The target is a 2'-5' RNA ligase from unclassified Candidatus Arthromitus.

Target sequence: MKYIIKCGFTDNSIKDLKYFKNQFHQKYNCVKNKNSLYTPLLSFNCNDCIKFDPQLIKKIQNLQTFRINISNIKLQNKVVYLLIEPLGFISSIQRLFEEYFLINSIKYNKINKWDHLYIKYINIDKLNVNIADLFFPPYIKVSSINIFKYNNKKSTLLDSISLKNI

Starting minibinder sequence: GEFGMTLEEVREVLEEYEVDFEEFKSVYESYKENKGSLSEKEKEEFQDYFFEAVDFFAEELAMQGKSEKLSKILDFLFNVIIDIKNN

Backbone model:
């Protein structure tokens, strides 16, 4: 079974990202993408029910919400991406999971390209997009770490670990 | 092939990533047979199916960083989704 661990965002950050997406629907002939707004961190393979060490979960639960800076907009393959800057909090969370996977002999992959974790959008015509006219939020706040299970490209949310809201 | 890949090329990628090709082919062929006569709700249902595949392969590409194979299947899927919107 394949699993992907992803960052989820605060309600205000989701609102800001939806506002950004709405610019495309108002200005350009684009297809609406209904996908959930998450940033992947790691993937791993495991047989059945995943139960993480309660101590690992508590360490994550004790983290405060933190921001991810958005550095730029990228247009590639008719898709608009928001590029994020790598931050130490993301690396620290990845390391917590890596240590758990190594101790338990679980095979995993992590995102190693910190300079462009994507928030994916779809656009249909590269020639009609003027990226310079678009406003994007300068940062978004991570509020949860989410574990998704995949079967035949379908994802199911198994668990959501909430960070401290302050 | 149409949209930049033959169905055999699509099969090879889908099977490599454990995505059900027979289901995919059935949906794809159903769209093509009914193209031009779909309601807006039916168009959204076809688009939702292909967007689910886009989300999956885009996350695979993010994990690998660079893959011509994944870029190709993503282009194919985007072209299908755009075709649905326009027809």
């Amino acid at each position: 079974m394949k699993y992907i661990i992803k960052c989820g965002f605060t309600d205000n950050s989701i609102k800001d990202l939806k506002y950004f997406k709405n610019q495309f629907h108002q200005k350009y002939n684009c297809v609406k993408n209904k996908n959930s707004l998450y940033t992947p961190l790691l993937s791993f393979n495991c047989n059945d029910c995943i139960k993480f060490d309660p101590q690992l979960i508590k360490k994550i639960q004790n983290l405060q919400t933190f921001r991810i800076n958005i550095s730029n907009i990228k247009l590639q393959n008719k898709v608009v991406y928001l590029l994020i800057e790598p931050l130490g909090f993301i690396s620290s969370i990845q390391r917590l999971f890596e240590e758990y996977f190594l101790i338990n002999s679980i095979k995993y992959n992590k995102i190693n390209k910190w300079d462009h974790l994507y928030i994916k959008y779809i656009n249909i015509d590269k020639l009609n997009v003027n990226i310079a006219d678009l406003f994007f939020p300068p940062y978004i706040k991570v509020s949860s770490i989410n574990i998704f299970k995949y079967n035949n490209k379908k994802s199911t949310l198994l668990d959501s670990i909430s960070l401290k809201n302050i | 092939g149409e949209f930049g890949m033959t169905l055999e090329e699509v099969r090879e990628v889908l099977e490599e990533y454990e995505v059900d090709f027979e289901e995919f082919k059935s949906v794809y062929e159903s769209y093509k047979e009914n193209k031009g006569s779909l309601s807006e709700k039916e168009k959204e249902e076809f688009q939702d199916y292909f967007f689910e595949a886009v989300d999956f392969f885009a996350e695979e590409l993010a994990m690998q960083g660079k893959s011509e194979k994944l870029s190709k299947i993503l282009d194919f899927l985007f072209n299908v989704i755009i075709d649905i919107k326009n027809n």

Every structure and effect described here comes from computational prediction, and none has been measured in the laboratory.

The first variant, F78H in helix 4 of the binder, is predicted to bind about as well as the starting design, which serves as the reference. The phenylalanine rests against V79 of the target, whereas the smaller, more polar histidine lies against target K78 and N123. Elsewhere, binder E59 gains a salt bridge with target K120, and binder S71 a hydrogen bond to target N77. A hydrophobic contact appears to be traded for others of similar worth, and the substitution is not kept.

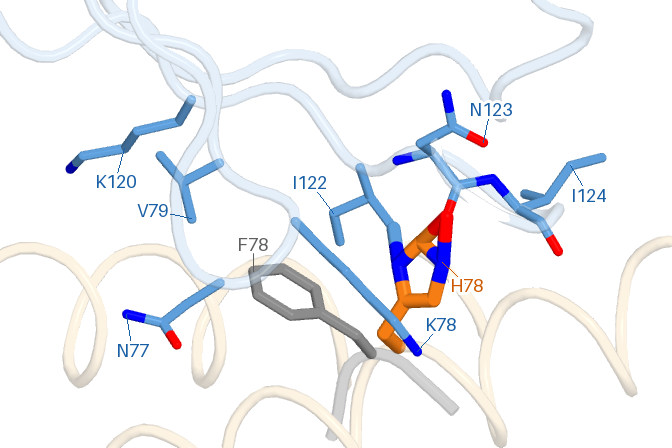
F78H beside target N77, K78, V79, K120 and I122 to I124, with the old side chain in gray, the new one in orange and target residues in blue. These views use one predicted model apiece and draw its polar contacts as dashes; the text goes by what most predictions agree on, which may be fewer bonds.

V19H, in a binder loop, is expected to reduce affinity. The valine touches target K153; the histidine touches both N152 and K153 and forms a hydrogen bond to the K153 backbone. The surroundings also change: binder E52 loses its salt bridge with K153, while binder E23 gains one, binder Y49 forms a hydrogen bond to the same lysine, and binder F56 meets target K2. The added contacts thus bring no benefit. One reading is that the larger, polar ring disturbs a favorable arrangement around K153, and the reference retains its valine.

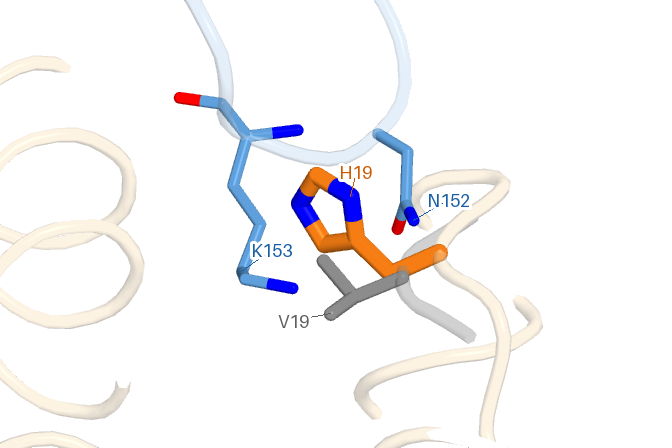
V19H with target residues N152 and K153.

With E44Y, in helix 3, predicted affinity is essentially unchanged. The glutamate forms a salt bridge with K34 in a target loop, and the tyrosine instead lies along that lysine and makes a hydrogen bond to it. Binder M63 also reaches target I4, and binder S71 bonds to target N77. The lost charge pair may matter little because binder D48 also pairs with K34. E44 stays in place.

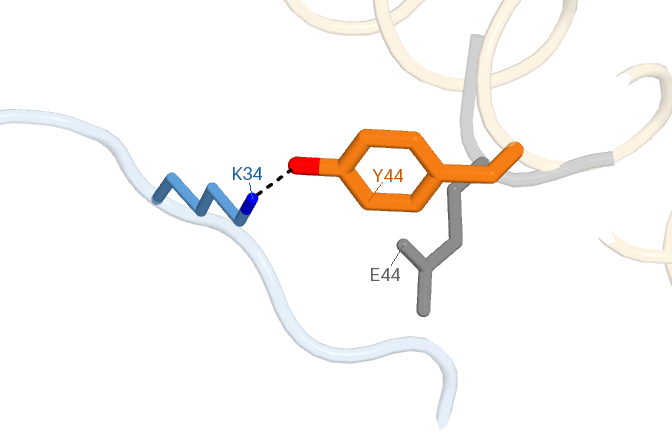
E44Y with target residue K34.

E59S, further along helix 3, likewise leaves the expected affinity where it was. The glutamate has three partners in the target's strands: it touches I4, forms a salt bridge with K6 and makes a hydrogen bond to Y150. Serine offers only a hydrogen bond to K6, but binder D55, one helical turn away, now forms a salt bridge with that lysine. This compensation may explain why so much can be removed at no apparent cost. The reference is unchanged.

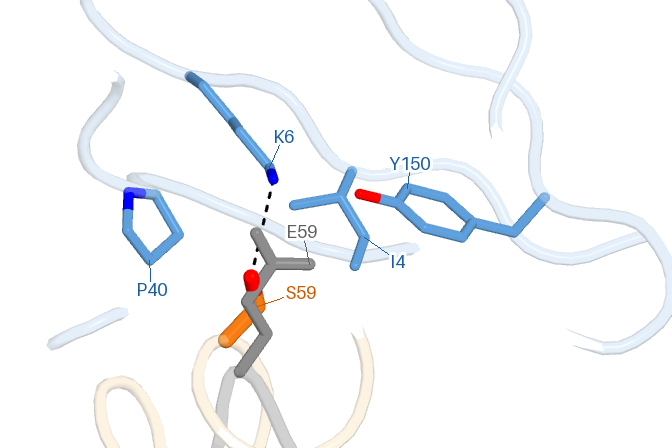
E59S with target residues I4, K6, P40 and Y150.

The loop substitution D20Y is predicted to bind neither better nor worse. Binder residue 20 makes its hydrogen bond to target N152 through the backbone, and that bond survives the change of side chain. The tyrosine adds contact with N152 and a hydrogen bond to target N151, and the bond from binder S71 to target N77 appears again. These additions seem to be worth little, perhaps because such polar groups are served equally well by water. D20 is retained.

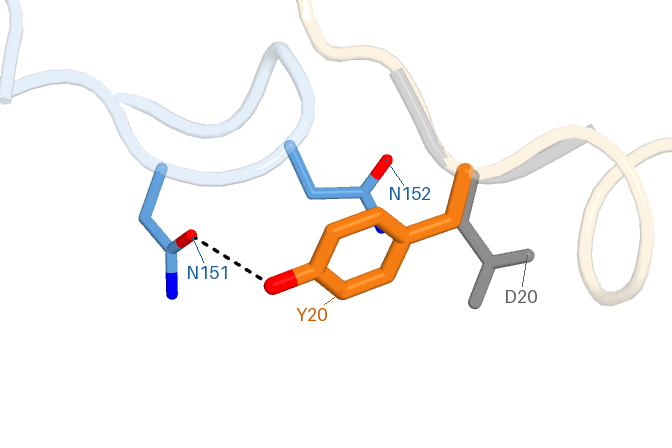
D20Y with target residues N151 and N152.

E59D is expected to enhance affinity. Aspartate, one methylene shorter than glutamate, preserves the salt bridge with target K6 and the contact with I4, gives up the hydrogen bond to Y150, and comes to lie against P40. Binder E44 and E60 also settle against target K34 and K2, respectively. A plausible inference is that a short acid lets helix 3 sit more snugly while still pairing with K6, with less side-chain flexibility to lose on binding. Shortness alone does not seem sufficient, since serine gave no predicted gain. The E59D variant becomes the reference.

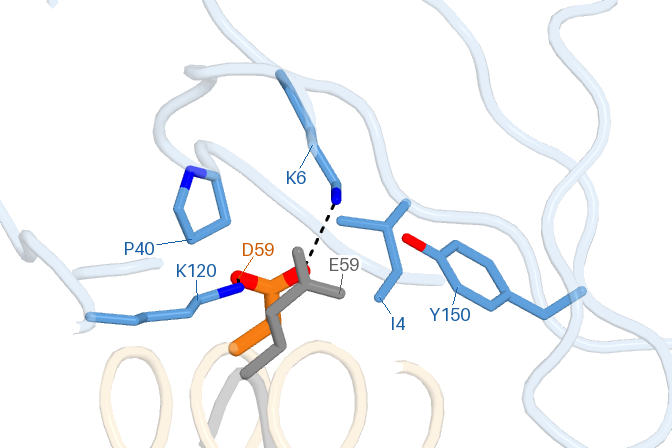
E59D with target residues I4, K6, P40, K120 and Y150.

Repeated on this new background, F78H again makes no appreciable difference to predicted binding. Here the phenylalanine contacts target V79 and I122, while the histidine leaves both for N123, which it touches and engages in a hydrogen bond. Binder E44 loses its close contact with target K34. The similar outcome on two backgrounds suggests that this site accepts a polar ring as readily as a hydrophobic one, and F78 remains.

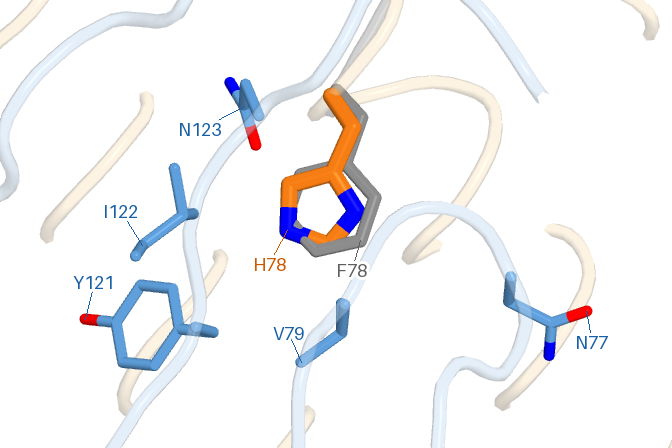
F78H with target residues N77, V79, Y121, I122 and N123.

The variant carrying A53L, in helix 3, is predicted to bind worse than the reference. Both alanine and leucine touch target K153, and nothing else is gained or lost, so the contacts alone do not account for the decline. Crowding is a reasonable inference: binder V19, Y49, E52 and F56 also surround this lysine, and there may be room for little more than a methyl group at position 53. The alanine is kept.

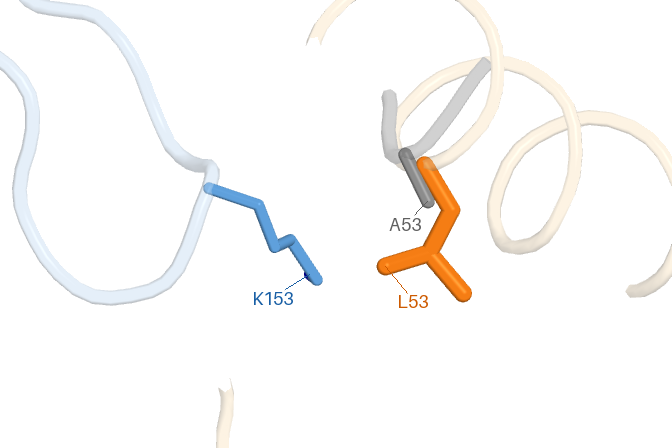
A53L with target residue K153.

D75S, in helix 4, has no evident effect on expected affinity. The aspartate only grazes target N77, and the serine has no consistent partner on the target. As might be anticipated for a residue on the fringe of the interface, its charge seems dispensable, but removing it offers no advantage and the reference stands.

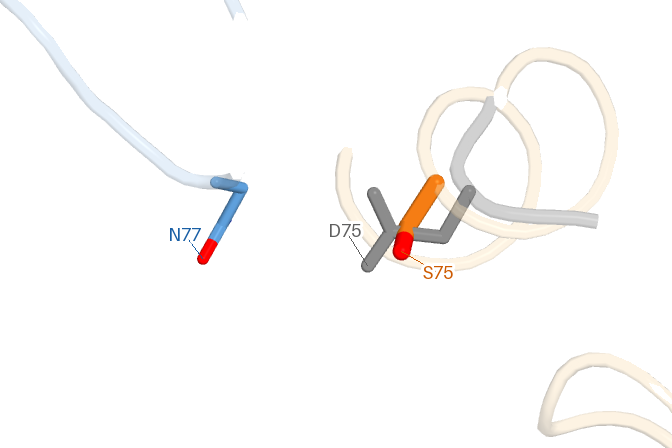
D75S with target residue N77.

F78L is predicted to bind on a par with the reference. Leucine maintains the phenylalanine's contacts with target V79 and I122 and adds one with target K78. Binder D75 forms a salt bridge with that lysine, while binder E60 loses its close contact with target K2. An aliphatic side chain evidently covers this patch adequately in the model, so aromaticity does not appear to be required. The substitution is not carried forward.

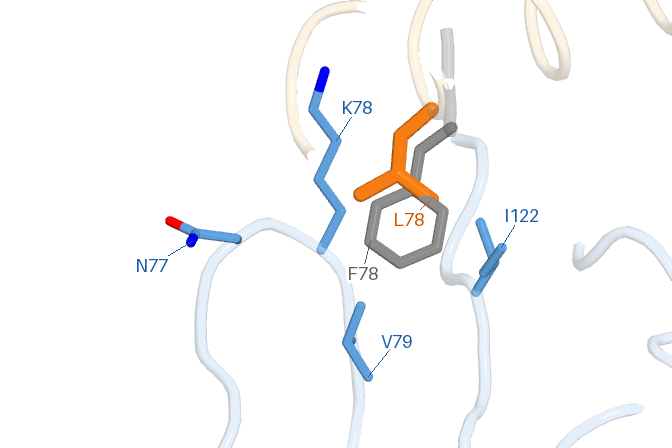
F78L with target residues N77, K78, V79 and I122.

The variant with M63F, in helix 3, is predicted to bind better. The methionine already occupies a site formed by target P40, L42, S43, N109, K110 and I111, which lie mostly in strands. Phenylalanine keeps all of these neighbors and reaches I4 and L41 as well, with no contacts changing elsewhere. Its broad, rigid ring probably fills this partly hydrophobic site more completely than the slender, flexible methionine. The substitution is adopted, and the reference now carries E59D/M63F.

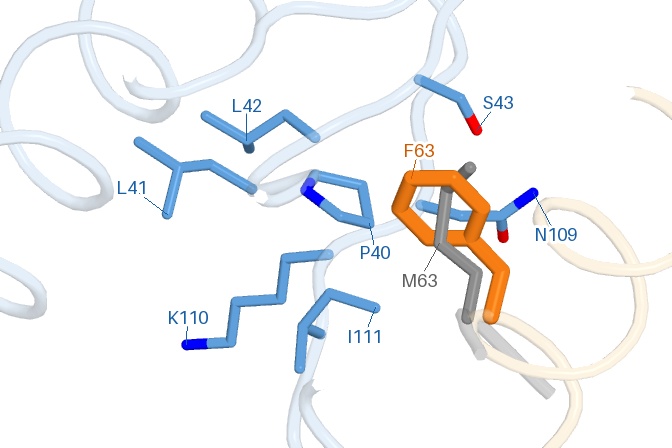
M63F with target residues P40 to S43 and N109 to I111.

Y49F, also in helix 3, is expected to leave affinity much as it is. Either ring lies against target K153, and the only other difference is that binder E44 draws back from close contact with target K34. The tyrosine hydroxyl therefore seems to contribute little, the useful part presumably being the ring beside the lysine's hydrocarbon chain. The reference keeps Y49.

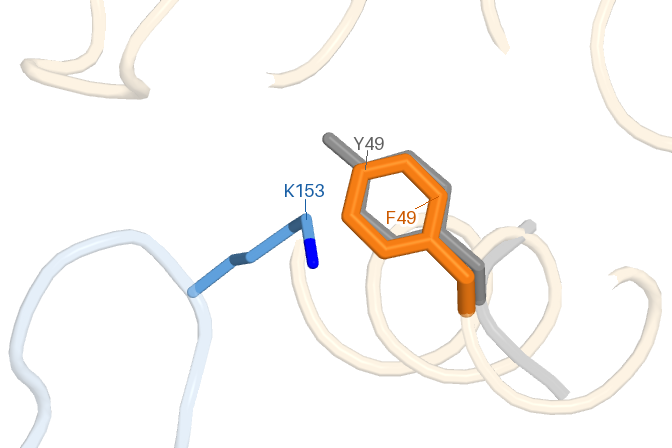
Y49F with target residue K153.

For I82F, in helix 4, binding is predicted to be comparable to that of the reference. The isoleucine contacts target K78, whereas the phenylalanine lies against V31, N123, I124 and D125 in the target's loops. Binder E44 again loses its close contact with target K34. In contrast to position 63, the aromatic ring here abandons the old partner to find new ones, and the partly polar loop surface may reward it no more than the original site rewarded isoleucine. It is not adopted.

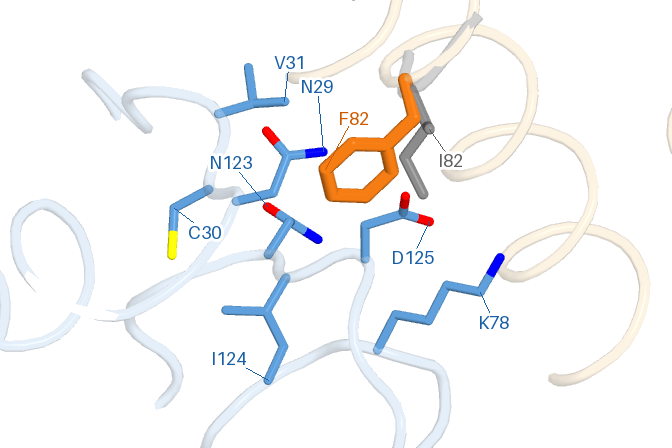
I82F with target residues N29 to V31, K78 and N123 to D125.

D48Q, in helix 3, is also neutral in its predicted effect. The aspartate's salt bridge with target K34 gives way to a hydrogen bond from glutamine to the adjacent N35. Binder E44 fits less closely against K34 but retains its salt bridge. Together with E44Y, this suggests that either acid can be spared while the other is present, although their joint removal is untested. D48 is retained.

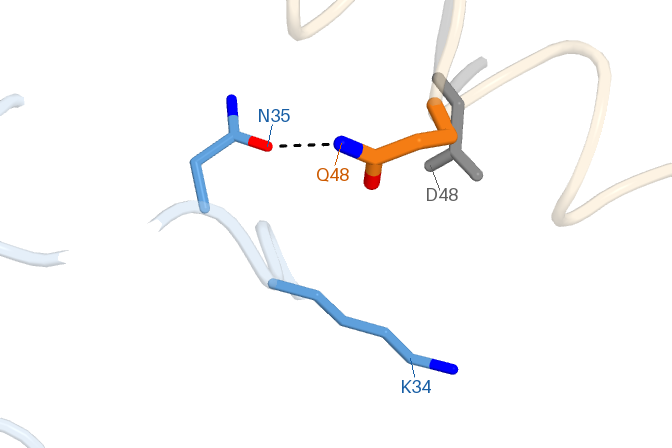
D48Q with target residues K34 and N35.

I82L produces no clear shift in expected affinity. The leucine gives up the isoleucine's contact with target K78 and only brushes N29, I124 and D125, while binder D55 gains contact with target K120. Since isoleucine, phenylalanine and leucine fare alike despite their different partners, position 82 probably contributes little that depends on exact shape. The reference is left as it is.

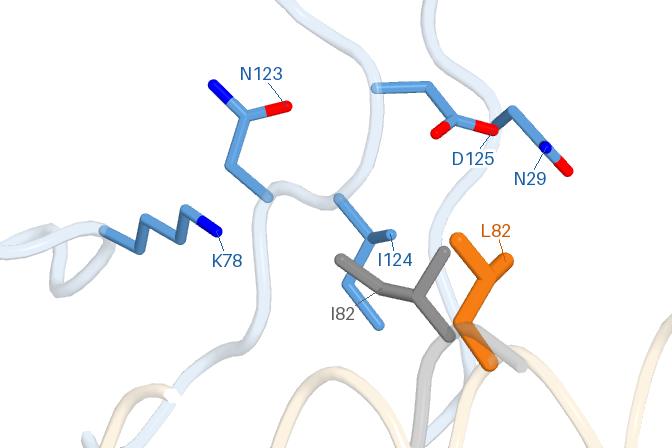
I82L with target residues N29, K78 and N123 to D125.

The best design overall is E59D/M63F, which is predicted to bind far better than the starting design and has a confidently modelled interface.

Final sequence: GEFGMTLEEVREVLEEYEVDFEEFKSVYESYKENKGSLSEKEKEEFQDYFFEAVDFFADELAFQGKSEKLSKILDFLFNVIIDIKNN

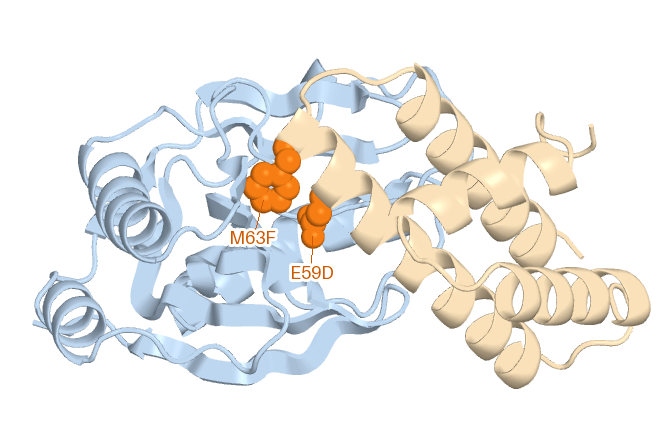
The whole final complex, with the target in pale blue, the binder in pale orange and the side chains that differ from the start as orange spheres.

The predictions favor a binder whose helix 3 fits closely against the target's strands. Position 63 prefers a broad hydrophobic ring, phenylalanine over methionine, in the site lined by target I4, P40 to S43 and N109 to I111. One turn away, position 59 does best with a short acid that pairs with target K6 and lies against I4.

A second focus is target K153, enclosed by binder V19, Y49, E52, A53 and F56. Here the predictions favor a small side chain at position 53 and valine over histidine at position 19, and accept either tyrosine or phenylalanine at position 49. Added bulk at 19 or 53 is the thing to avoid, as both such substitutions are expected to reduce affinity.

Acids suit this lysine-rich surface in the model, with binder E44 and D48 facing target K34, E52 facing K153 and E60 facing K2, although the first two are individually replaceable. Binder F51, I81 and K85 cover target V31, but these, like E52, F56 and E60, are never varied, so their importance is inferred from contacts alone. Positions 20, 75, 78 and 82 tolerate the substitutions tried, and new contacts there bring no predicted gain. The computed improvements come from refining the fit of side chains already well engaged with the target's strands.